# Shaping a nanobody against the ferredoxin subunit of methanesulfonate monooxygenase

A surface made largely of loops poses an awkward chemical problem: charged side chains, greasy ones and bare backbone lie close together, and a binder has to replace the water around each with a suitable partner. The site discussed here, on the ferredoxin subunit of methanesulfonate monooxygenase from Pseudomonadota, is such a surface, with a few strand residues alongside. Every structure and binding effect below is predicted by computation, not measured.

Target sequence: MNADDPTWSKLCSLAELKEDALHPMEIDGIPVLVVNGRDKRLVIPRSCPHMANSLAEGAFDGHVLTCTKHLWQWSIDEGGEPVGMAEAPLLCYETLESNGELFCRAATELKYEHEDDDA

Starting nanobody (VHH): QVQLQESGGGLVQAGGSLRLSCVASGRTLSENTEVWFRQAPGKERKFVAAIKEDFEIYAESVKGRFTISRDNAKNTVHLQMNSLKPEDTAVYYCHSNDDDTDDDYWGKGTQVTVSS

The two are predicted to dock like this:
Amino acid sequence: MNADDPTWSKLCSLAELKEDALHPMEIDGIPVLVVNGRDKRLVIPRSCPHMANSLAEGAFDGHVLTCTKHLWQWSIDEGGEPVGMAEAPLLCYETLESNGELFCRAATELKYEHEDDDA
Amino acid sequence: QVQLQESGGGLVQAGGSLRLSCVASGRTLSENTEVWFRQAPGKERKFVAAIKEDFEIYAESVKGRFTISRDNAKNTVHLQMNSLKPEDTAVYYCHSNDDDTDDDYWGKGTQVTVSS
Repeated sequence: MNADDPTWSKLCSLAELKEDALHPMEIDGIPVLVVNGRDKRLVIPRSCPHMANSLAEGAFDGHVLTCTKHLWQWSIDEGGEPVGMAEAPLLCYETLESNGELFCRAATELKYEHEDDDA
Repeated sequence: QVQLQESGGGLVQAGGSLRLSCVASGRTLSENTEVWFRQAPGKERKFVAAIKEDFEIYAESVKGRFTISRDNAKNTVHLQMNSLKPEDTAVYYCHSNDDDTDDDYWGKGTQVTVSS
């Protein structure tokens, strides 16, 4: 993978990310959430897949992200796969890590069905 | 009309304990998701603990020190707070989510102050 490809935008330095933590950020005006887990890191939309709620205020133990509205949960280690009561996976932005930097590719904001007025 | 009322806050020395209660009227807590949040002055509101059916979850900063529980007979959710630290100082809010209608309700908050 080549971080010099102009379709990748630098999101942050990896050194800025706290272990087992959620980091709200933006990429080219698109709000995103960096989920910096113990064993795996994802960049996701801030919206909960279930209903309007921000995952930036969610509970996170380094492995499992929980939306605090209805306690839907996702395994970060498994790429945002649902666990427990959750019925839909997390949408994930494409990422690249190179030379201590995290890059993200986001042409448009990823949105869930409950956010789509045309659905 | 749904109302949530928190109680049990106060001033306590570090290492001490408090038990918060949230009493609901106009809805049954046992069928919904009940959440405690807290907000320190000048800070964002943060998740503390939640309960849904038999499932409990805690913020990492309070795990092992706080316990959420529900008393269905009294339509009340409790937060037992042990080994309190000054950083636990905040207004604590009770929050209830309706699993069927996406409605949510907030209490007015109860102040917890932990002195060193």

Residues are numbered sequentially along each chain, not by an antibody scheme. Swaps are always in the binder, and each mutant is compared with the template, the best design up to that point.

## T33V

Thr33 in CDR1 has no assignable contacts, because the starting design cannot be placed reliably on the target. With T33V, the predicted association seems to hold at its starting level. Trading the hydroxyl for a methyl leaves the placement uncertain, so the mutant says little about this position and is set aside.

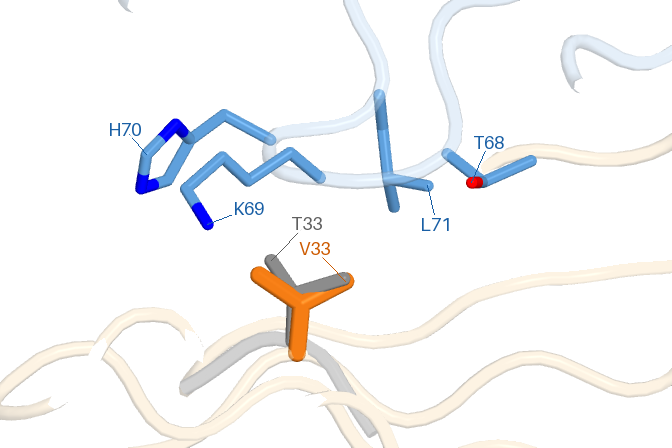
T33V near target Thr68, Lys69, His70 and Leu71, with the old side chain gray, the new one orange and the target's residues blue. The close-ups each come from a single predicted structure, whose polar contacts are dashed; the text follows the consensus of the predictions, so the two can differ.

## F55W/N97S

These swaps enlarge Phe55 in CDR2 and shorten Asn97 in CDR3, neither of which has known partners yet. Probably, F55W/N97S leaves the binder holding the target about as tightly as before in the model. There is still no dependable binding mode to interpret, and the template is unchanged.

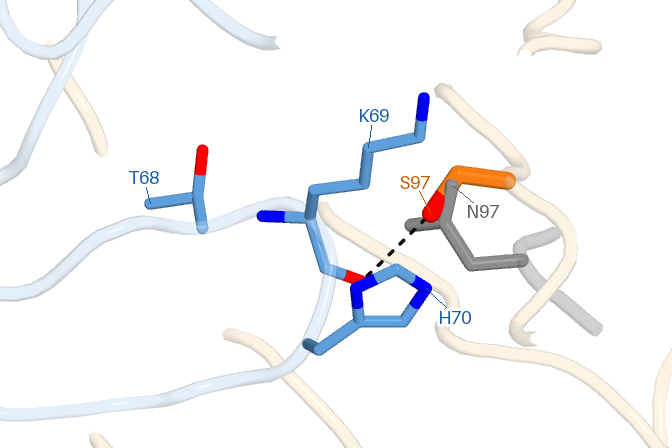
N97S with target Thr68, Lys69 and His70.

## I57L/D102N

Ile57 in CDR2 and Asp102 in CDR3 likewise have no defined contacts. For I57L/D102N, predicted binding is higher, and the mutant becomes the template.

A credible complex now emerges. Leu57 rests against the target's Thr66, while Asn102 lies against its Met51 and Lys69 and hydrogen-bonds to the backbone of its Ala52. An amide can donate hydrogen bonds where a carboxylate cannot, which may suit this exposed backbone, but either swap could account for the gain.

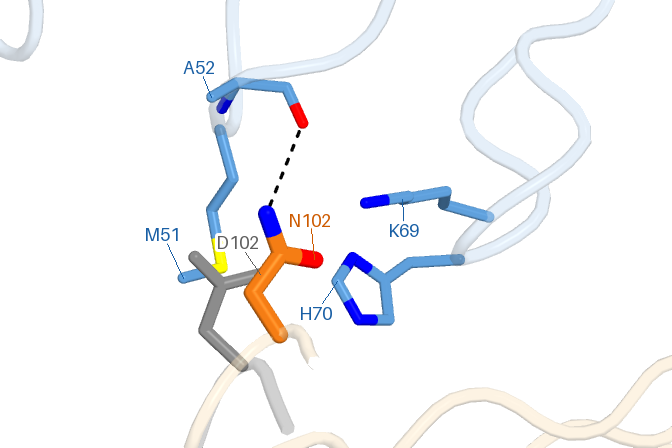
D102N with target Met51, Ala52, Lys69 and His70.

## D99E

Asp99 in CDR3 leans on the target's His70. With D99E, the modelled association seems to hold. Glu99 has the same charge and the same partner, so the extra methylene apparently reaches nothing useful. The template keeps Asp99.

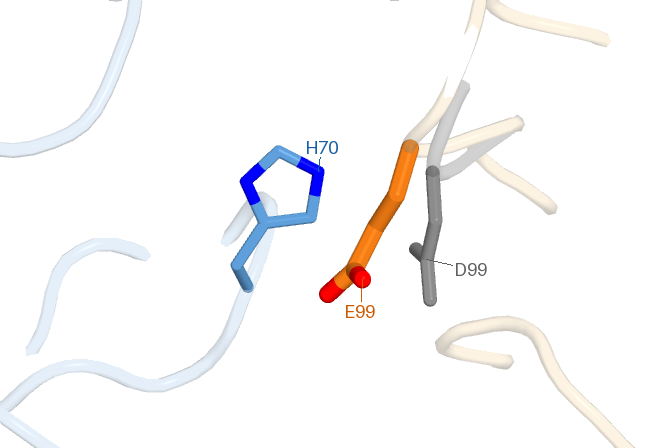
D99E beside target His70.

## N97T

Asn97 in CDR3 touches the target's Lys69 and His70 and hydrogen-bonds to the histidine. N97T probably leaves the binder gripping the target more tightly in the prediction, and it is carried forward.

Thr97 keeps both neighbors but gives up the hydrogen bond. A compact, branched side chain may fit here better or steady the loop. A polar contact is not automatically worth keeping, since its partners must shed water to form it.

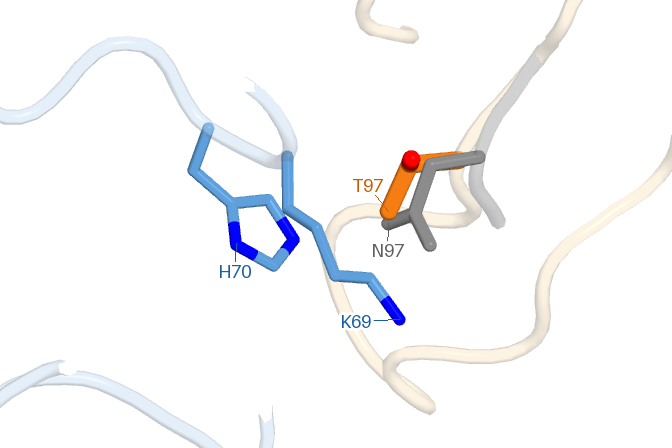
N97T with target Lys69 and His70.

## D98E/T101N

Asp98 and Thr101, both in CDR3, make no lasting contact with the target. For D98E/T101N, computed binding is higher, and both swaps enter the template.

Glu98 and Asn101 each hydrogen-bond through their backbone to the target's His70, and the binder's Asp104 comes to lie against target Lys69. Since the new bonds use main-chain atoms, the likely benefit is a better-seated loop. The share due to each swap is unknown.

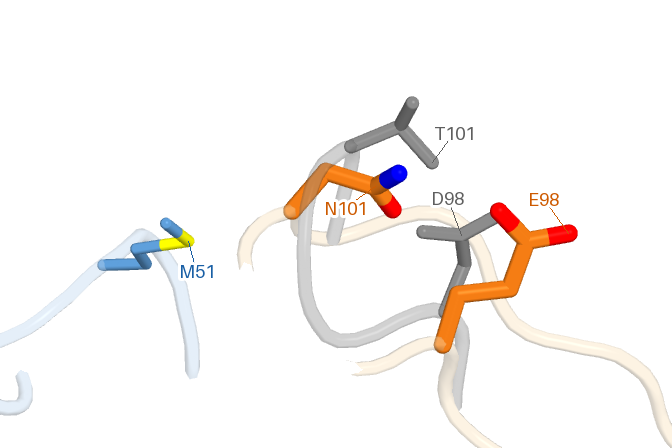
D98E/T101N with target Met51.

## T33V/N102D

Thr33 now hydrogen-bonds to the backbone of target Lys69 and touches that residue and Leu71. The binder's Asn102 contacts target Met51, bonds to the Ala52 backbone, and both touches and hydrogen-bonds to Lys69. With T33V/N102D, the predicted association seems to deteriorate, and the mutant is dropped.

Val33 touches target Lys69, His70 and Leu71 but has no hydroxyl to offer the backbone. Asp102 forms a salt bridge with Lys69, yet no longer nestles against it or bonds to Ala52. The new ion pair apparently fails to repay these losses, though the two swaps cannot be separated.

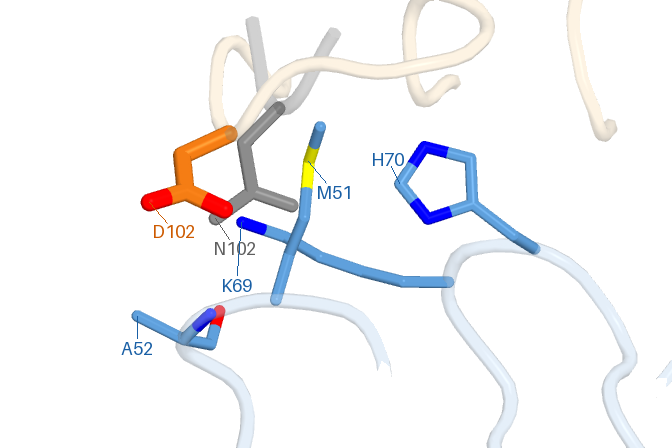
N102D with target Met51, Ala52, Lys69 and His70.

## K52F/N101M

Lys52 in CDR2 lies against the target's Met85, and the backbone of Asn101 in CDR3 bonds to its His70. K52F/N101M probably leaves the binder far less tightly attached in the model, so the template stands.

The binder shifts on the target. Phe52 finds no stable partner, and the Met101 backbone bonds to target Lys69 instead. The binder's Phe55 loses target Leu71, while its Thr97 and Glu98 lose their hold on His70. Either hydrophobic replacement may have unseated the loops.

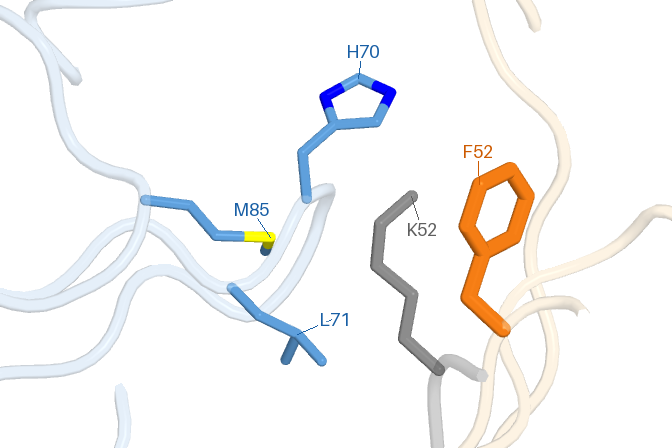
K52F with target His70, Leu71 and Met85.

## T33A/N101T

The template's Thr33 bonds to the backbone of target Lys69 and touches Lys69 and Leu71, while Asn101 makes its main-chain bond to target His70. For T33A/N101T, predicted binding is lower, and neither swap is kept.

Ala33 touches target His70 and Leu71 but lacks the hydrogen bond, whereas Thr101 preserves the bond to His70. The binder's Phe55 gains target Gln73, but Asn102 no longer lies against Lys69, and Asp104 loses its salt bridge to that lysine. A looser hold on Lys69 is a plausible cause, with either swap contributing.

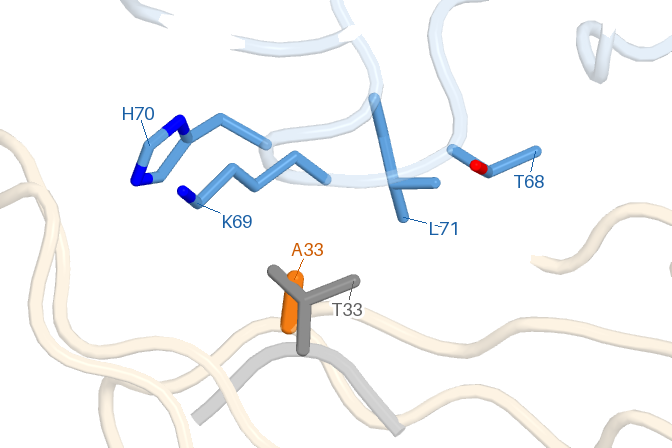
T33A with target Thr68, Lys69, His70 and Leu71.

## T33S

Here Thr33, with its bond to the target's Lys69 backbone and its contacts with Lys69 and Leu71, changes alone. With T33S, the computed association seems to improve, giving a new template.

Ser33 retains the hydrogen bond and the Leu71 contact but no longer presses on Lys69. The hydroxyl is probably the useful part, and the methyl may have crowded the site. This fits the valine and alanine mutants of the docked binder, which lacked the hydroxyl and fared worse, although each carried a second swap.

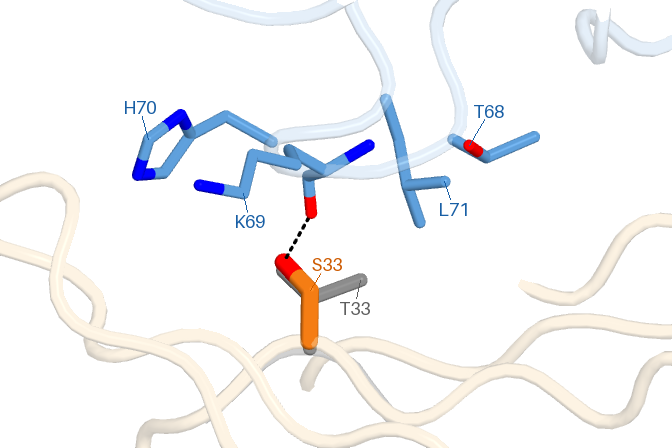
T33S with target Thr68, Lys69, His70 and Leu71.

## D104E

Asp104 in CDR3 lies against the target's Lys69 and forms a salt bridge with it. Probably, D104E leaves the binder with a much weaker predicted grip, and Asp104 stays.

Glu104 makes the same contacts, so they do not explain the drop. The longer, more flexible side chain may pair with the lysine only at some cost in strain or freedom. Conserving a charge does not guarantee conserving a fit.

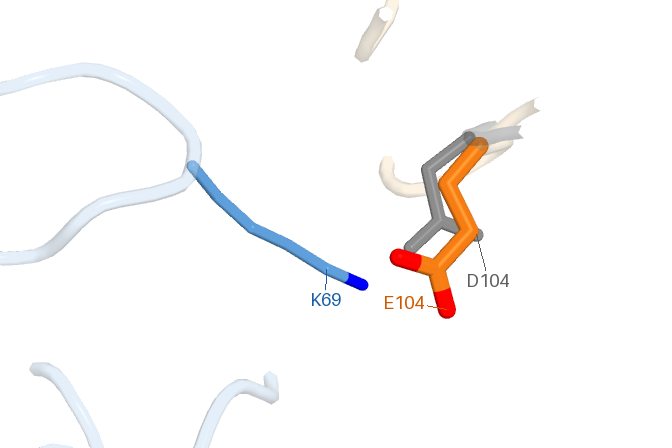
D104E beside target Lys69.

## E34M

Glu34 in CDR1 has no persistent contact with the target. For E34M, modelled binding is lower, and the swap is left out. Met34 does not engage the target either, so the contacts offer no explanation.

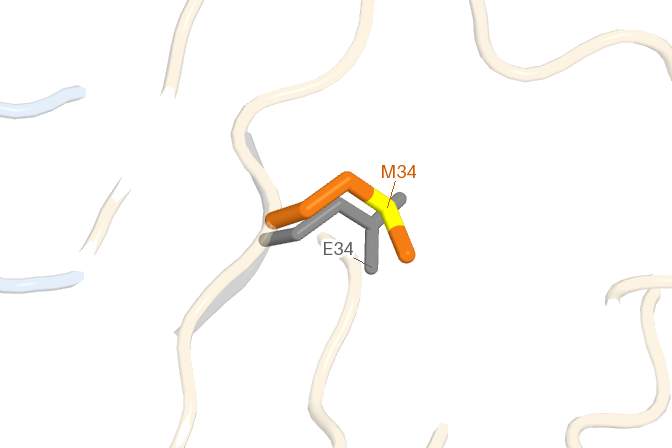
E34M, with no target residue near enough to draw.

## T28S/N102D

Thr28 in CDR1 does not engage the target, while Asn102 in CDR3 links its Met51, Ala52 and Lys69. With T28S/N102D, the predicted association seems to deteriorate sharply, and the template is retained.

Ser28 also stays clear of the target. Asp102 again trades the Ala52 bond for a salt bridge to Lys69, and this time the binder's Asp104 loses its own bridge, perhaps because the carboxylates compete for one lysine. Both mutants carrying N102D fare worse, which points toward a preference for the neutral amide, though the swap is never tested alone.

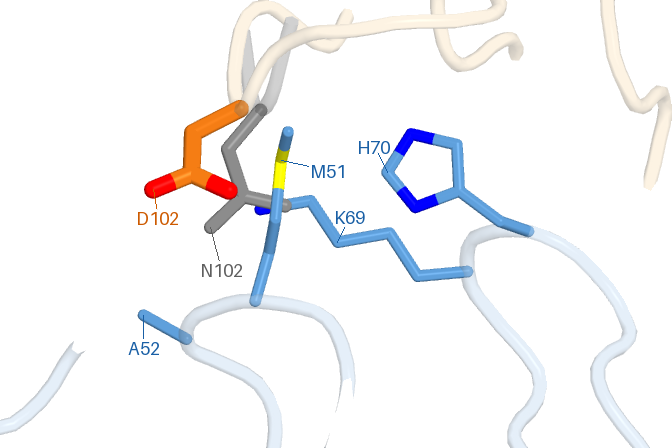
N102D with target Met51, Ala52, Lys69 and His70.

## N32D

Asn32 in CDR1 has no regular partner on the target. N32D is predicted to leave the binder holding on more tightly, and it joins the template.

Asp32 has no such partner either, so direct contacts cannot account for the gain. The added charge might influence the shape of CDR1 or act at longer range, but that is conjecture.

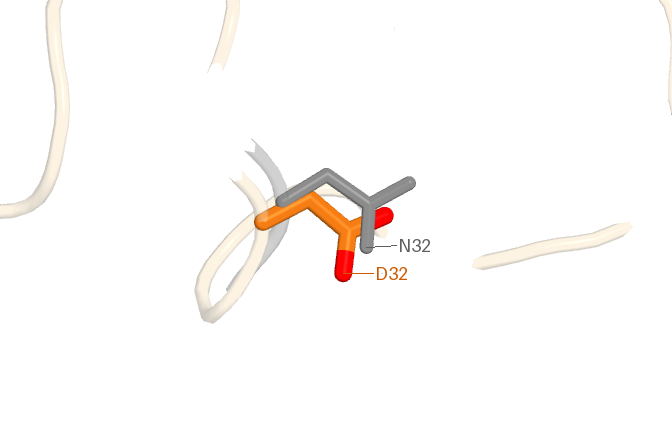
N32D, with no target residue within drawing distance.

## F55L

Phe55 in CDR2 spreads across the target's Leu71, Gln73 and Met85. For F55L, computed binding is lower, so phenylalanine remains.

Leu55 reaches only Leu71. The broad ring probably covers this patch in a way the smaller aliphatic side chain cannot. Tryptophan was tried only before the binder had a defined placement, so it does not show whether a larger ring would help.

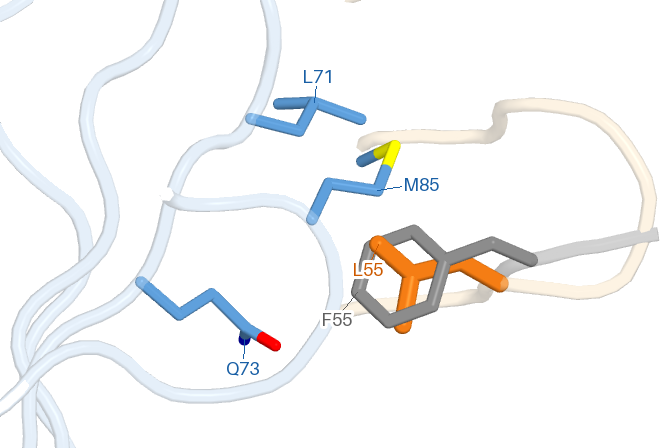
F55L with target Leu71, Gln73 and Met85.

## L57G/T97G

Leu57 in CDR2 rests on the target's Thr66, and Thr97 in CDR3 on its Lys69 and His70. With L57G/T97G, the modelled association seems to deteriorate greatly, and the mutant is discarded.

Gly57 loses contact, Gly97 only grazes Lys69, and the binder moves. Its framework Phe37 picks up target Ala59, but Asn102 leaves target Met51, and framework Glu60 parts from the like-charged target Asp61. The glycines remove contact surface and loosen the backbone, and either effect, at either position, could underlie the loss.

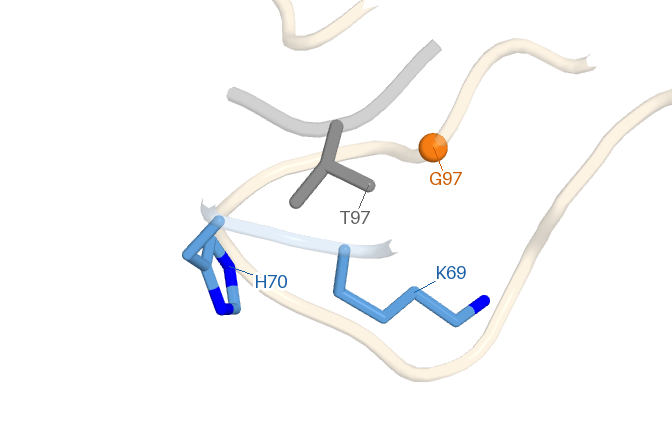
T97G with target Lys69 and His70.

## E34M on the Asp32 template

Glu34, still without a target partner, is swapped again, now two positions from Asp32. This time E34M probably leaves the predicted grip about as tight as before, and it is not adopted. Met34 again makes no lasting contact. The difference from the earlier result could reflect the changed loop or variation between predictions; neither result favors methionine.

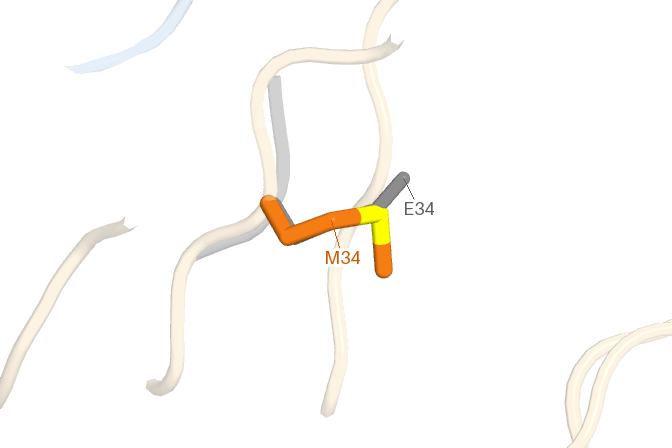
E34M, with no target residue close enough to appear.

## The resulting design

The best design carries N32D/T33S/I57L/N97T/D98E/T101N/D102N. It is predicted to bind far better than the starting nanobody, with a confidently modelled interface.

Final sequence: QVQLQESGGGLVQAGGSLRLSCVASGRTLSEDSEVWFRQAPGKERKFVAAIKEDFELYAESVKGRFTISRDNAKNTVHLQMNSLKPEDTAVYYCHSTEDDNNDDYWGKGTQVTVSS

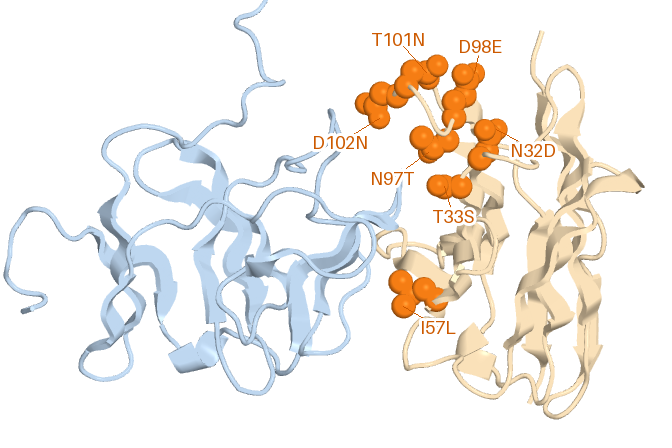
The whole final complex, with the target pale blue, the binder pale orange and the side chains that differ from the start as orange spheres.

## What this target wants from a binder

The predictions favor a binder organized around the target's Lys69, His70 and Leu71. On the binder, that means a small hydroxyl at 33 for the Lys69 backbone, a compact threonine at 97, and the short carboxylate of Asp104 for the lysine's charge. A neutral amide appears to suit 102, where it also reaches target Met51 and Ala52. Glu98 and Asn101, favored as a pair, present their backbone to His70, and Asp32 helps for reasons that remain unclear.

In CDR2, the models favor the ring of Phe55 over target Leu71, Gln73 and Met85, flanked by Lys52 on Met85, Ala50 on Leu71 and Leu57 on Thr66. The framework contributes too, though it is never varied: Phe37 and Phe47 meet target Thr68, Phe47 also touches Ala59, and Arg45 pairs with target Glu57. The binder's Glu60 remains close to target Asp61, an untested pairing of like charges.

The predictions argue most directly against lengthening Asp104 or trading Phe55 for leucine. From combined swaps, they also caution against an acid at 102, losing the hydroxyl at 33, hydrophobic replacements at 52 and 101 together, and glycines at 57 and 97 together.